The target is a bacterial UPF0033 domain-containing protein.

Target sequence: MAETVDARGLSCPQPVINAHKKMKETGSGTFEVLVDTATSRDNVTRMATREGWNAEVREEGEDILLVLKK

Starting nanobody, numbered sequentially along the chain: QVQLQESGGGLVQAGDSLRLSCAASGRTDIIKSVGWFRQAPGKEREFVAGILLRYGVTHYADFVKGRFTISRDNVKNTVYLQMNSLKPEDTAVYYCAAAKKYLKYWSESEYDYWGQGTQVTVSS

Co-folded model of the target and the binder:
């Protein structure tokens, strides 16, 4: 299973920082980010695209799962 | 709907390791999060470690500092607490607890089901 970064309950910019850190550690492949606001979803997605990663958005109950792949 | 049974407690010497198990039965498909708590005599119950079952995301209380590791086996519906470098202050009844949602906050009020506890005693 892909690794998951839990960025729920965090204030801007922490979700983006945590997701970006995981991207650098991973290099390429697939990992997931769990967020709980539309703002975090949009900010992480925008950063991911800028870094050359594909971002798929999925609903996860009250949360949002972002599947990041490069 | 869900029953939790802890095991693996006992009497050990300071510096020893011990692995606790929390076996879930019943409607285990509704369980999303599991946490370990402990309560020493005369103290309030405190959070030790928690895990999101599907994602394997873990969270630890500050006092754990790498000595304890929570893990799960979703096939066996079992969560473990590996406790290394045990100290006399770790002496407590250890409880597992389960929640029907993926927890963001790990306080004891967030949990829907509780086990009966297992005693861990660490002698000097």
């Amino acid at each position: 299973m892909a690794e998951t970064v839990d960025a729920r309950g965090l204030s801007c910019p922490q979700p983006v920082i945590n997701a970006h850190k995981k991207m650098k550690e991973t290099g390429s492949g697939t990992f997931e980010v769990l967020v709980d606001t539309a703002t975090s979803r949009d900010n992480v997605t925008r950063m991911a695209t800028r870094e050359g990663w594909n971002a798929e958005v999925r609903e996860e109950g009250e949360d949002i799962l972002l599947v990041l792949k490069k | 709907q869900v029953q939790l049974q802890e095991s693996g407690g006992g009497l050990v010497q300071a510096g020893d390791s011990l692995r606790l198990s929390c076996a879930a039965s019943g409607r285990t498909d509704i369980i999303k999060s599991v946490g370990w708590f402990r309560q020493a005599p005369g103290k309030e119950r405190e959070f030790v470690a928690g895990i999101l079952l599907r994602y394997g995301v873990t969270h630890y209380a500050d006092f754990v500092k790498g000595r304890f590791t929570i893990s799960r086996d979703n096939v066996k519906n079992t969560v473990y607490l590996q406790m290394n470098s045990l100290k006399p202050e770790d002496t407590a009844v250890y409880y597992c607890a389960a929640a029907k949602k993926y927890l963001k906050y790990w306080s004891e009020s967030e949990y829907d089901y509780w086990g009966q506890g297992t005693q861990v005693t660490v002698s000097s």

All structures and outcomes below are computational predictions, and none has been confirmed by experiment.

## Step 1: Y105L

The binder's Tyr105, in CDR3, only grazes target Gly9. With leucine in its place, the design ranks far lower than the start, which remains the running best. The variant cannot be placed reliably on the target. So slight a contact does not explain the loss, and the tyrosine may instead support the shape of the loop.

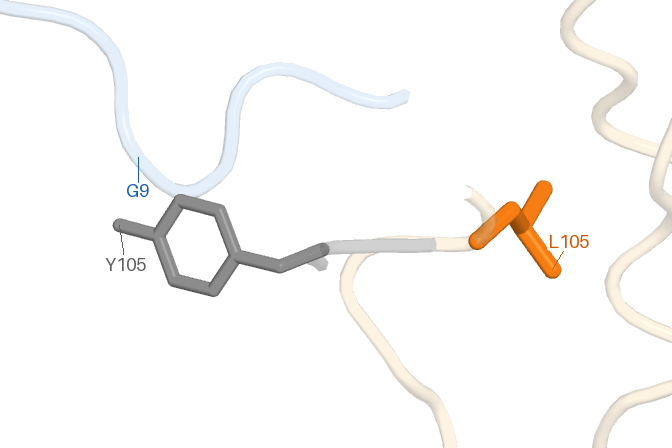
Y105L overlaid on the earlier pose, with the old side chain in gray, the new one in orange and target Gly9 in blue. Dashes in these pictures mark polar contacts in a single prediction; the description keeps to bonds found in a majority of the models.

## Step 2: L103S

Leu103 in the binder's CDR3 hydrogen-bonds through its backbone to target Arg8. The serine variant comes out ahead in the prediction and becomes the running best. The backbone bond persists, while binder Lys101 gains a salt bridge with target Glu62 and binder Lys104 settles against target Gly9. A small polar side chain probably lets the loop seat its neighboring residues better.

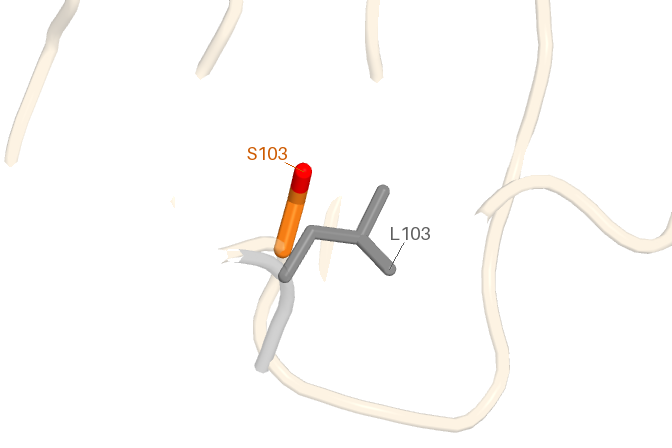
Close-up of L103S, with no target residue near enough to be drawn.

## Step 3: Y105F

This replacement removes only the hydroxyl of binder Tyr105, the residue lightly touching target Gly9. Predicted affinity decreases sharply, and the variant is dropped. No dependable binding arrangement emerges. Since neither leucine nor phenylalanine substitutes for tyrosine, the hydroxyl appears to matter, although the target contacts do not show why.

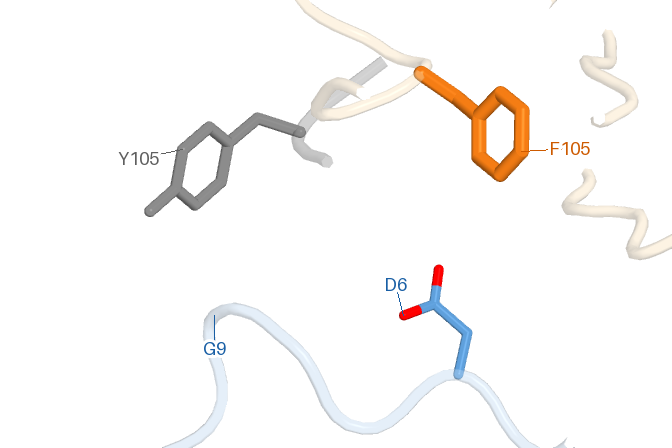
Y105F overlaid on the earlier pose, beside target Asp6 and Gly9.

## Step 4: L52K

Leu52, in the binder's CDR2, makes faint contact with target Asp6, Arg8 and Leu34. Lysine here is predicted to bind far worse than the running best, so leucine stays. The position of the binder becomes uncertain. A long, charged side chain may fit poorly in a space suited to leucine, even with an aspartate nearby.

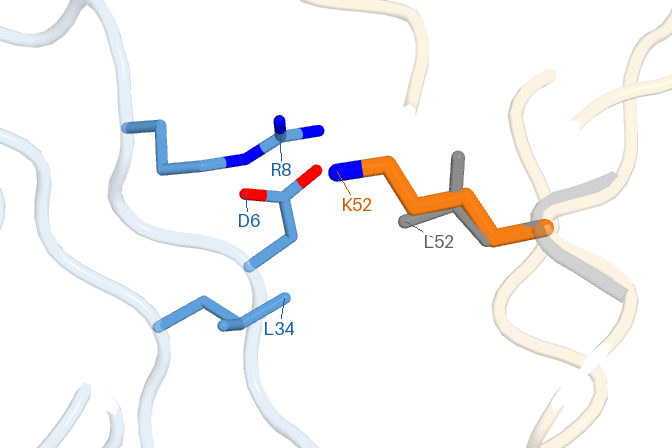
L52K overlaid on the earlier pose, with target Asp6, Arg8 and Leu34.

## Step 5: K101G

The binder's CDR3 residue Lys101 forms a salt bridge with target Glu62. Replacing it with glycine underperforms in silico and is not retained. Gly101 has no lasting contact with the target, and binder Lys104 no longer rests against target Asp36. The lost charge pair is a likely cause, perhaps compounded by a more flexible loop.

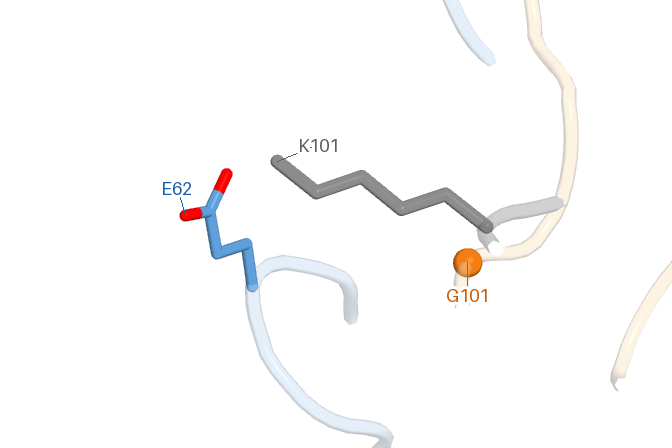
Close-up of K101G with target Glu62.

## Step 6: S103G

Binder Ser103 holds a backbone hydrogen bond to target Arg8. The glycine variant comes out far behind in the prediction, and serine is kept. The complex has no reliable modelled arrangement. Glycine could in principle make the same bond, so its extra backbone freedom or the loss of the serine hydroxyl may unsettle the loop. The gain over leucine is thus unlikely to reflect small size alone.

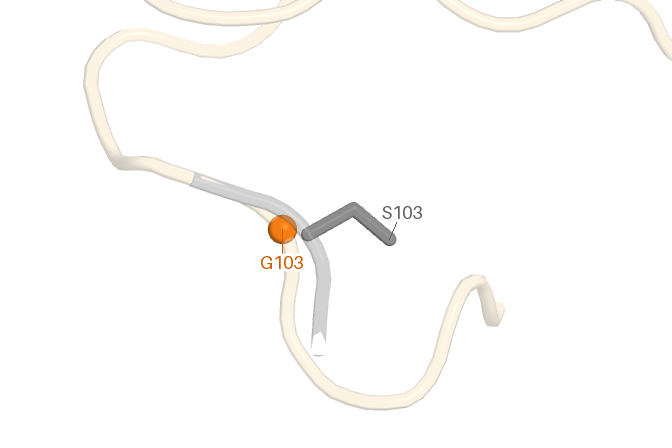
Close-up of S103G, with no target residue within drawing range.

## Step 7: Y102F

In the running best, CDR3 residue Tyr102 lies against target Glu60 and hydrogen-bonds through its backbone to target Arg8. With phenylalanine, predicted affinity is essentially unchanged, and tyrosine stays in place. Phe102 reproduces both interactions, which suggests that the hydroxyl contributes little at this position.

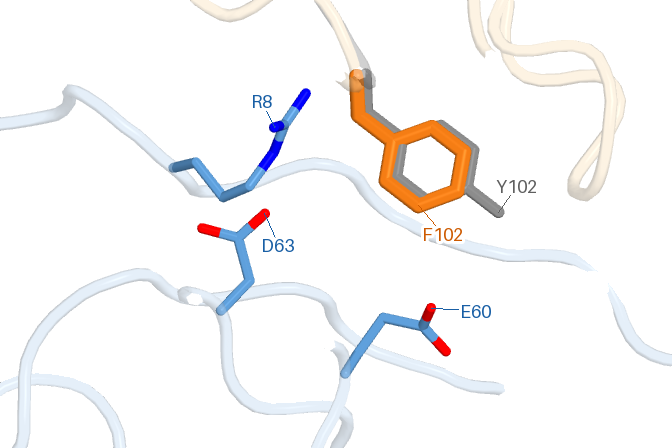
Close-up of Y102F with target Arg8, Glu60 and Asp63.

## Step 8: R54S

Arg54 in the binder's CDR2 makes a salt bridge with target Glu60. The design ranks lower with serine, leaving the running best as it is. Ser54 does not engage the target consistently. Short and uncharged, it presumably lacks both the reach and the charge needed to pair with the glutamate.

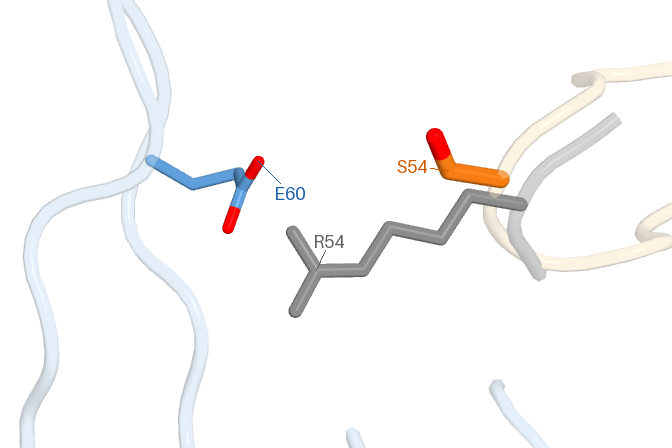
Close-up of R54S with target Glu60.

## Step 9: L52R

Arginine replaces binder Leu52, which brushes target Asp6, Arg8 and Leu34. The variant underperforms in silico by a wide margin and is discarded. As with lysine, the prediction does not settle on a trustworthy complex. Poor fit is again plausible, and a positive charge close to target Arg8 could add to the penalty.

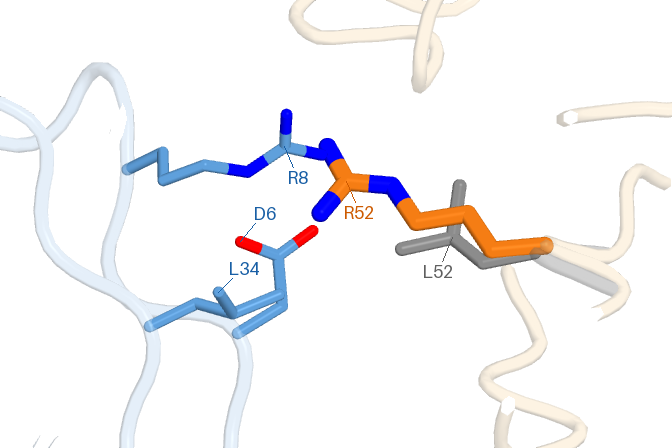
L52R overlaid on the earlier pose, with target Asp6, Arg8 and Leu34.

## Step 10: L52Q

The same leucine, in light contact with target Asp6, Arg8 and Leu34, is changed to glutamine. Predicted affinity decreases steeply relative to the running best, and the replacement is not adopted. How the variant would sit on the target is unresolved. Glutamine is neutral, so positive charge cannot be the whole problem, and leucine's shape or nonpolar character probably matters.

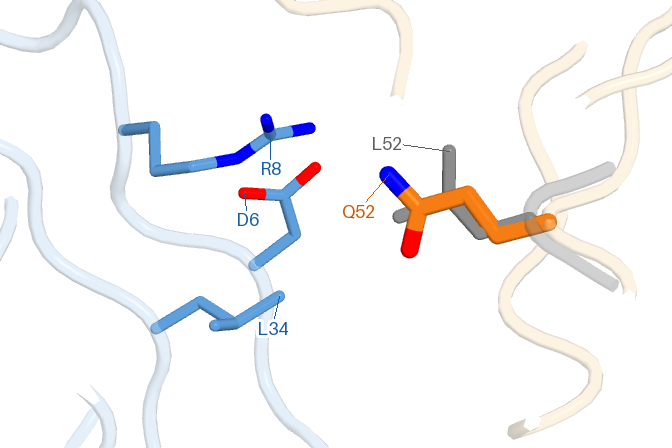
L52Q overlaid on the earlier pose, with target Asp6, Arg8 and Leu34.

## Step 11: R54K

Lysine takes the place of binder Arg54, the salt-bridge partner of target Glu60. This design outperforms the running best in silico and is carried forward, so R54K joins L103S. Lys54 keeps the salt bridge. Together with the serine result, this points to a preference for positive charge. The contacts do not explain lysine's advantage over arginine, though its smaller charged group may be easier to accommodate.

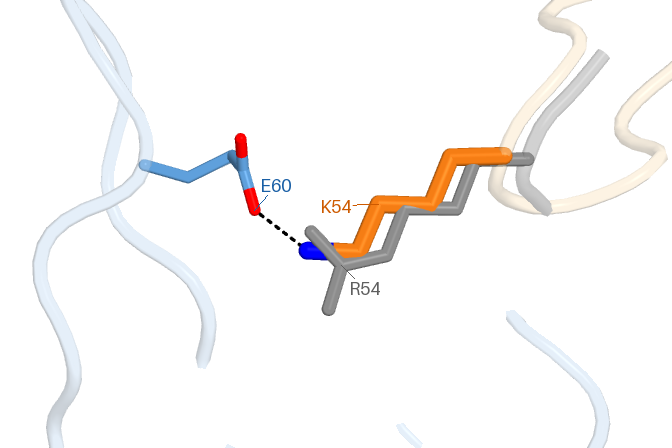
Close-up of R54K with target Glu60.

## Step 12: K104N

Lys104 in the binder's CDR3 lies along target Arg8, Gly9 and Asp36 and forms a salt bridge with the aspartate. Asparagine is predicted to bind much worse, so lysine is retained. The variant has no well-defined placement on the target. A shorter, neutral side chain probably gives up both the charge pair and the surface contact of lysine's long hydrocarbon stem.

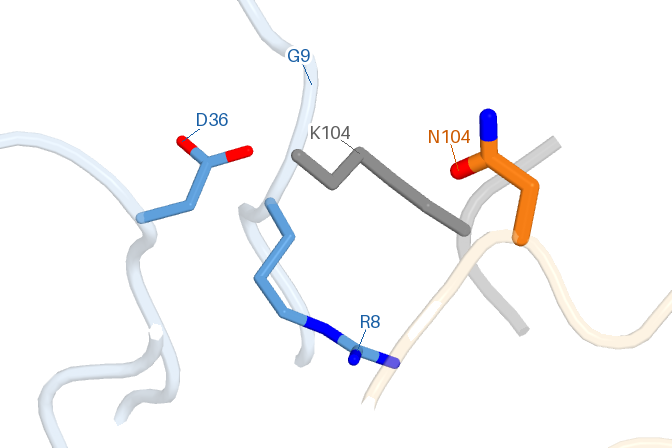
Close-up of K104N with target Arg8, Gly9 and Asp36.

## Step 13: Y102L

Binder Tyr102, which contacts target Glu60 and makes a backbone hydrogen bond to target Arg8, is replaced by leucine. Predicted affinity increases, and the new running best carries R54K/Y102L/L103S. Leu102 preserves both interactions, so the contacts leave the gain unexplained. Given that phenylalanine matches tyrosine, a smaller, branched nonpolar side chain may simply fit better than an aromatic ring.

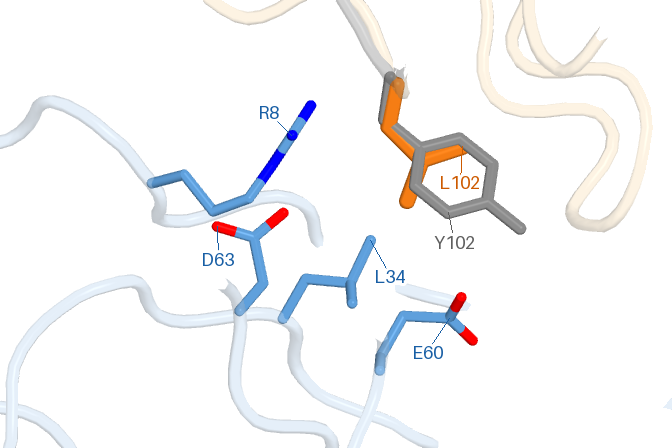
Close-up of Y102L with target Arg8, Leu34, Glu60 and Asp63.

## Step 14: L52V

Valine shortens the side chain of binder Leu52, which skims target Asp6, Arg8 and Leu34. The design ranks far below the running best and is set aside. Val52 retains only a marginal contact with target Arg8, while binder Val57 gains contact with target Asp6. Nonpolar character alone seems insufficient, perhaps because valine cannot fill the space that leucine occupies.

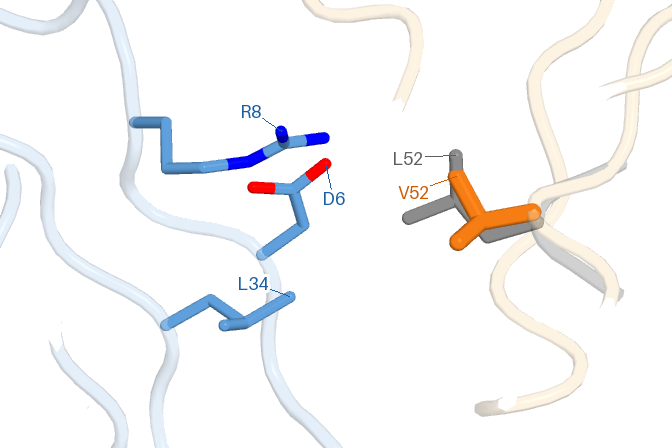
Close-up of L52V with target Asp6, Arg8 and Leu34.

## Step 15: L52F

Phenylalanine puts an aromatic ring where binder Leu52 lightly meets target Asp6, Arg8 and Leu34. In the prediction it comes out far behind, and leucine again stays. No credible binding geometry is found. With smaller, larger, polar and charged replacements all faring poorly, the position appears to need leucine's particular size and shape, whether to fit the target or to support the binder's loops.

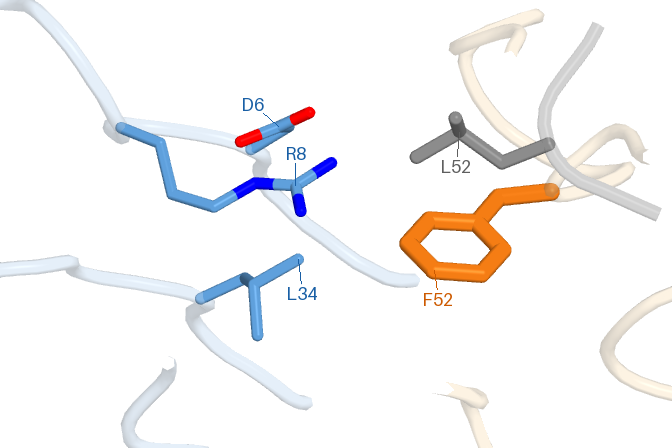
L52F overlaid on the earlier pose, with target Asp6, Arg8 and Leu34.

## Step 16: Y55R

Tyr55 in the binder's CDR2 rests against target Thr4, Leu34, Glu60 and Leu65 and hydrogen-bonds to Glu60. The arginine variant is predicted to bind far worse and is not carried forward.

Arg55 still contacts target Thr4 and Leu65 and forms salt bridges with Glu32 and Glu60, but it loses Leu34. Elsewhere, binder Lys54 loses its salt bridge with target Glu60, binder Leu102 its contact with that glutamate, and binder Lys104 its close fit against target Asp36. Arginine probably competes with Lys54 for Glu60 while covering the target's leucines less well than a ring does. New charge pairs need not compensate for disturbing an existing network.

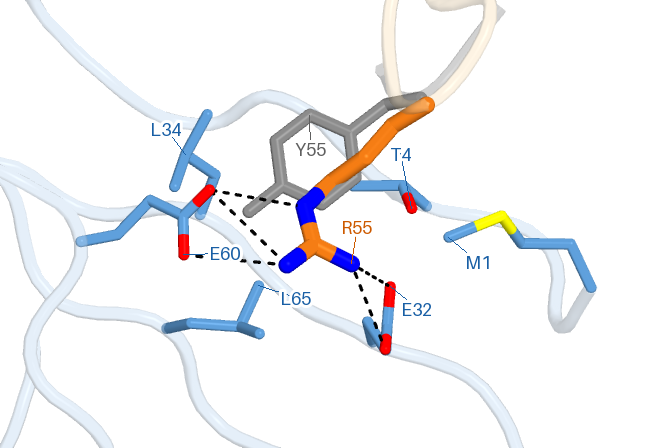
Close-up of Y55R with target Met1, Thr4, Glu32, Leu34, Glu60 and Leu65.

## Step 17: K104R

Arginine replaces binder Lys104, which contacts target Arg8 and Gly9 and pairs with Asp36. The variant underperforms the running best in silico, and lysine is kept. Arg104 stays against target Asp36 and forms salt bridges with both Asp36 and Asp63. However, it loses the close fit along Arg8 and Gly9 and brings its positive charge near Arg8. Repulsion and poorer packing likely outweigh the added salt bridge.

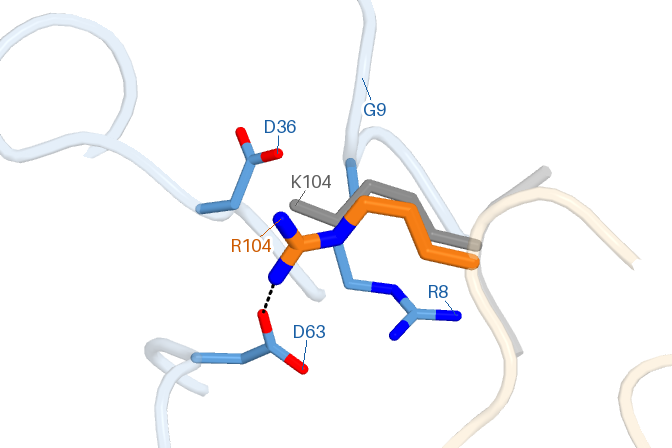
Close-up of K104R with target Arg8, Gly9, Asp36 and Asp63.

## Final design and target preferences

The best design overall carries R54K/Y102L/L103S. It is predicted to bind far better than the start, and its interface is modelled with confidence.

Final sequence: QVQLQESGGGLVQAGDSLRLSCAASGRTDIIKSVGWFRQAPGKEREFVAGILLKYGVTHYADFVKGRFTISRDNVKNTVYLQMNSLKPEDTAVYYCAAAKKLSKYWSESEYDYWGQGTQVTVSS

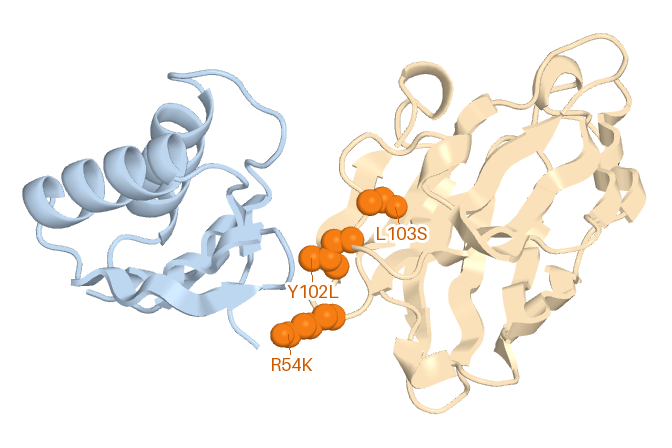
The final complex, with the target in pale blue, the binder in pale orange and the side chains that differ from the start as orange spheres.

The predictions favor a binder that meets the target's acidic residues with lysines: Lys54 with target Glu60, Lys101 with Glu62 and Lys104 with Asp36. Each removal of one of these positive charges lowers predicted affinity, and lysine is preferred to arginine at both 54 and 104.

In CDR2, the predictions favor tyrosine at 55, where a ring covers target Thr4, Leu34 and Leu65 and a hydroxyl can bond to Glu60. Binder Val57, which is not varied, adds contact with target Thr4. In CDR3, the backbone at 102 and 103 holds target Arg8, with leucine preferred to an aromatic residue at 102 and serine preferred to leucine or glycine at 103.

Binder Leu52 and Tyr105 are best preserved despite their faint contacts, since every replacement tried carries a large predicted cost. The predictions also argue against glycine at 101 or 103, against an arginine close to target Arg8, and against trading the ring at 55 for another positive charge near target Glu60.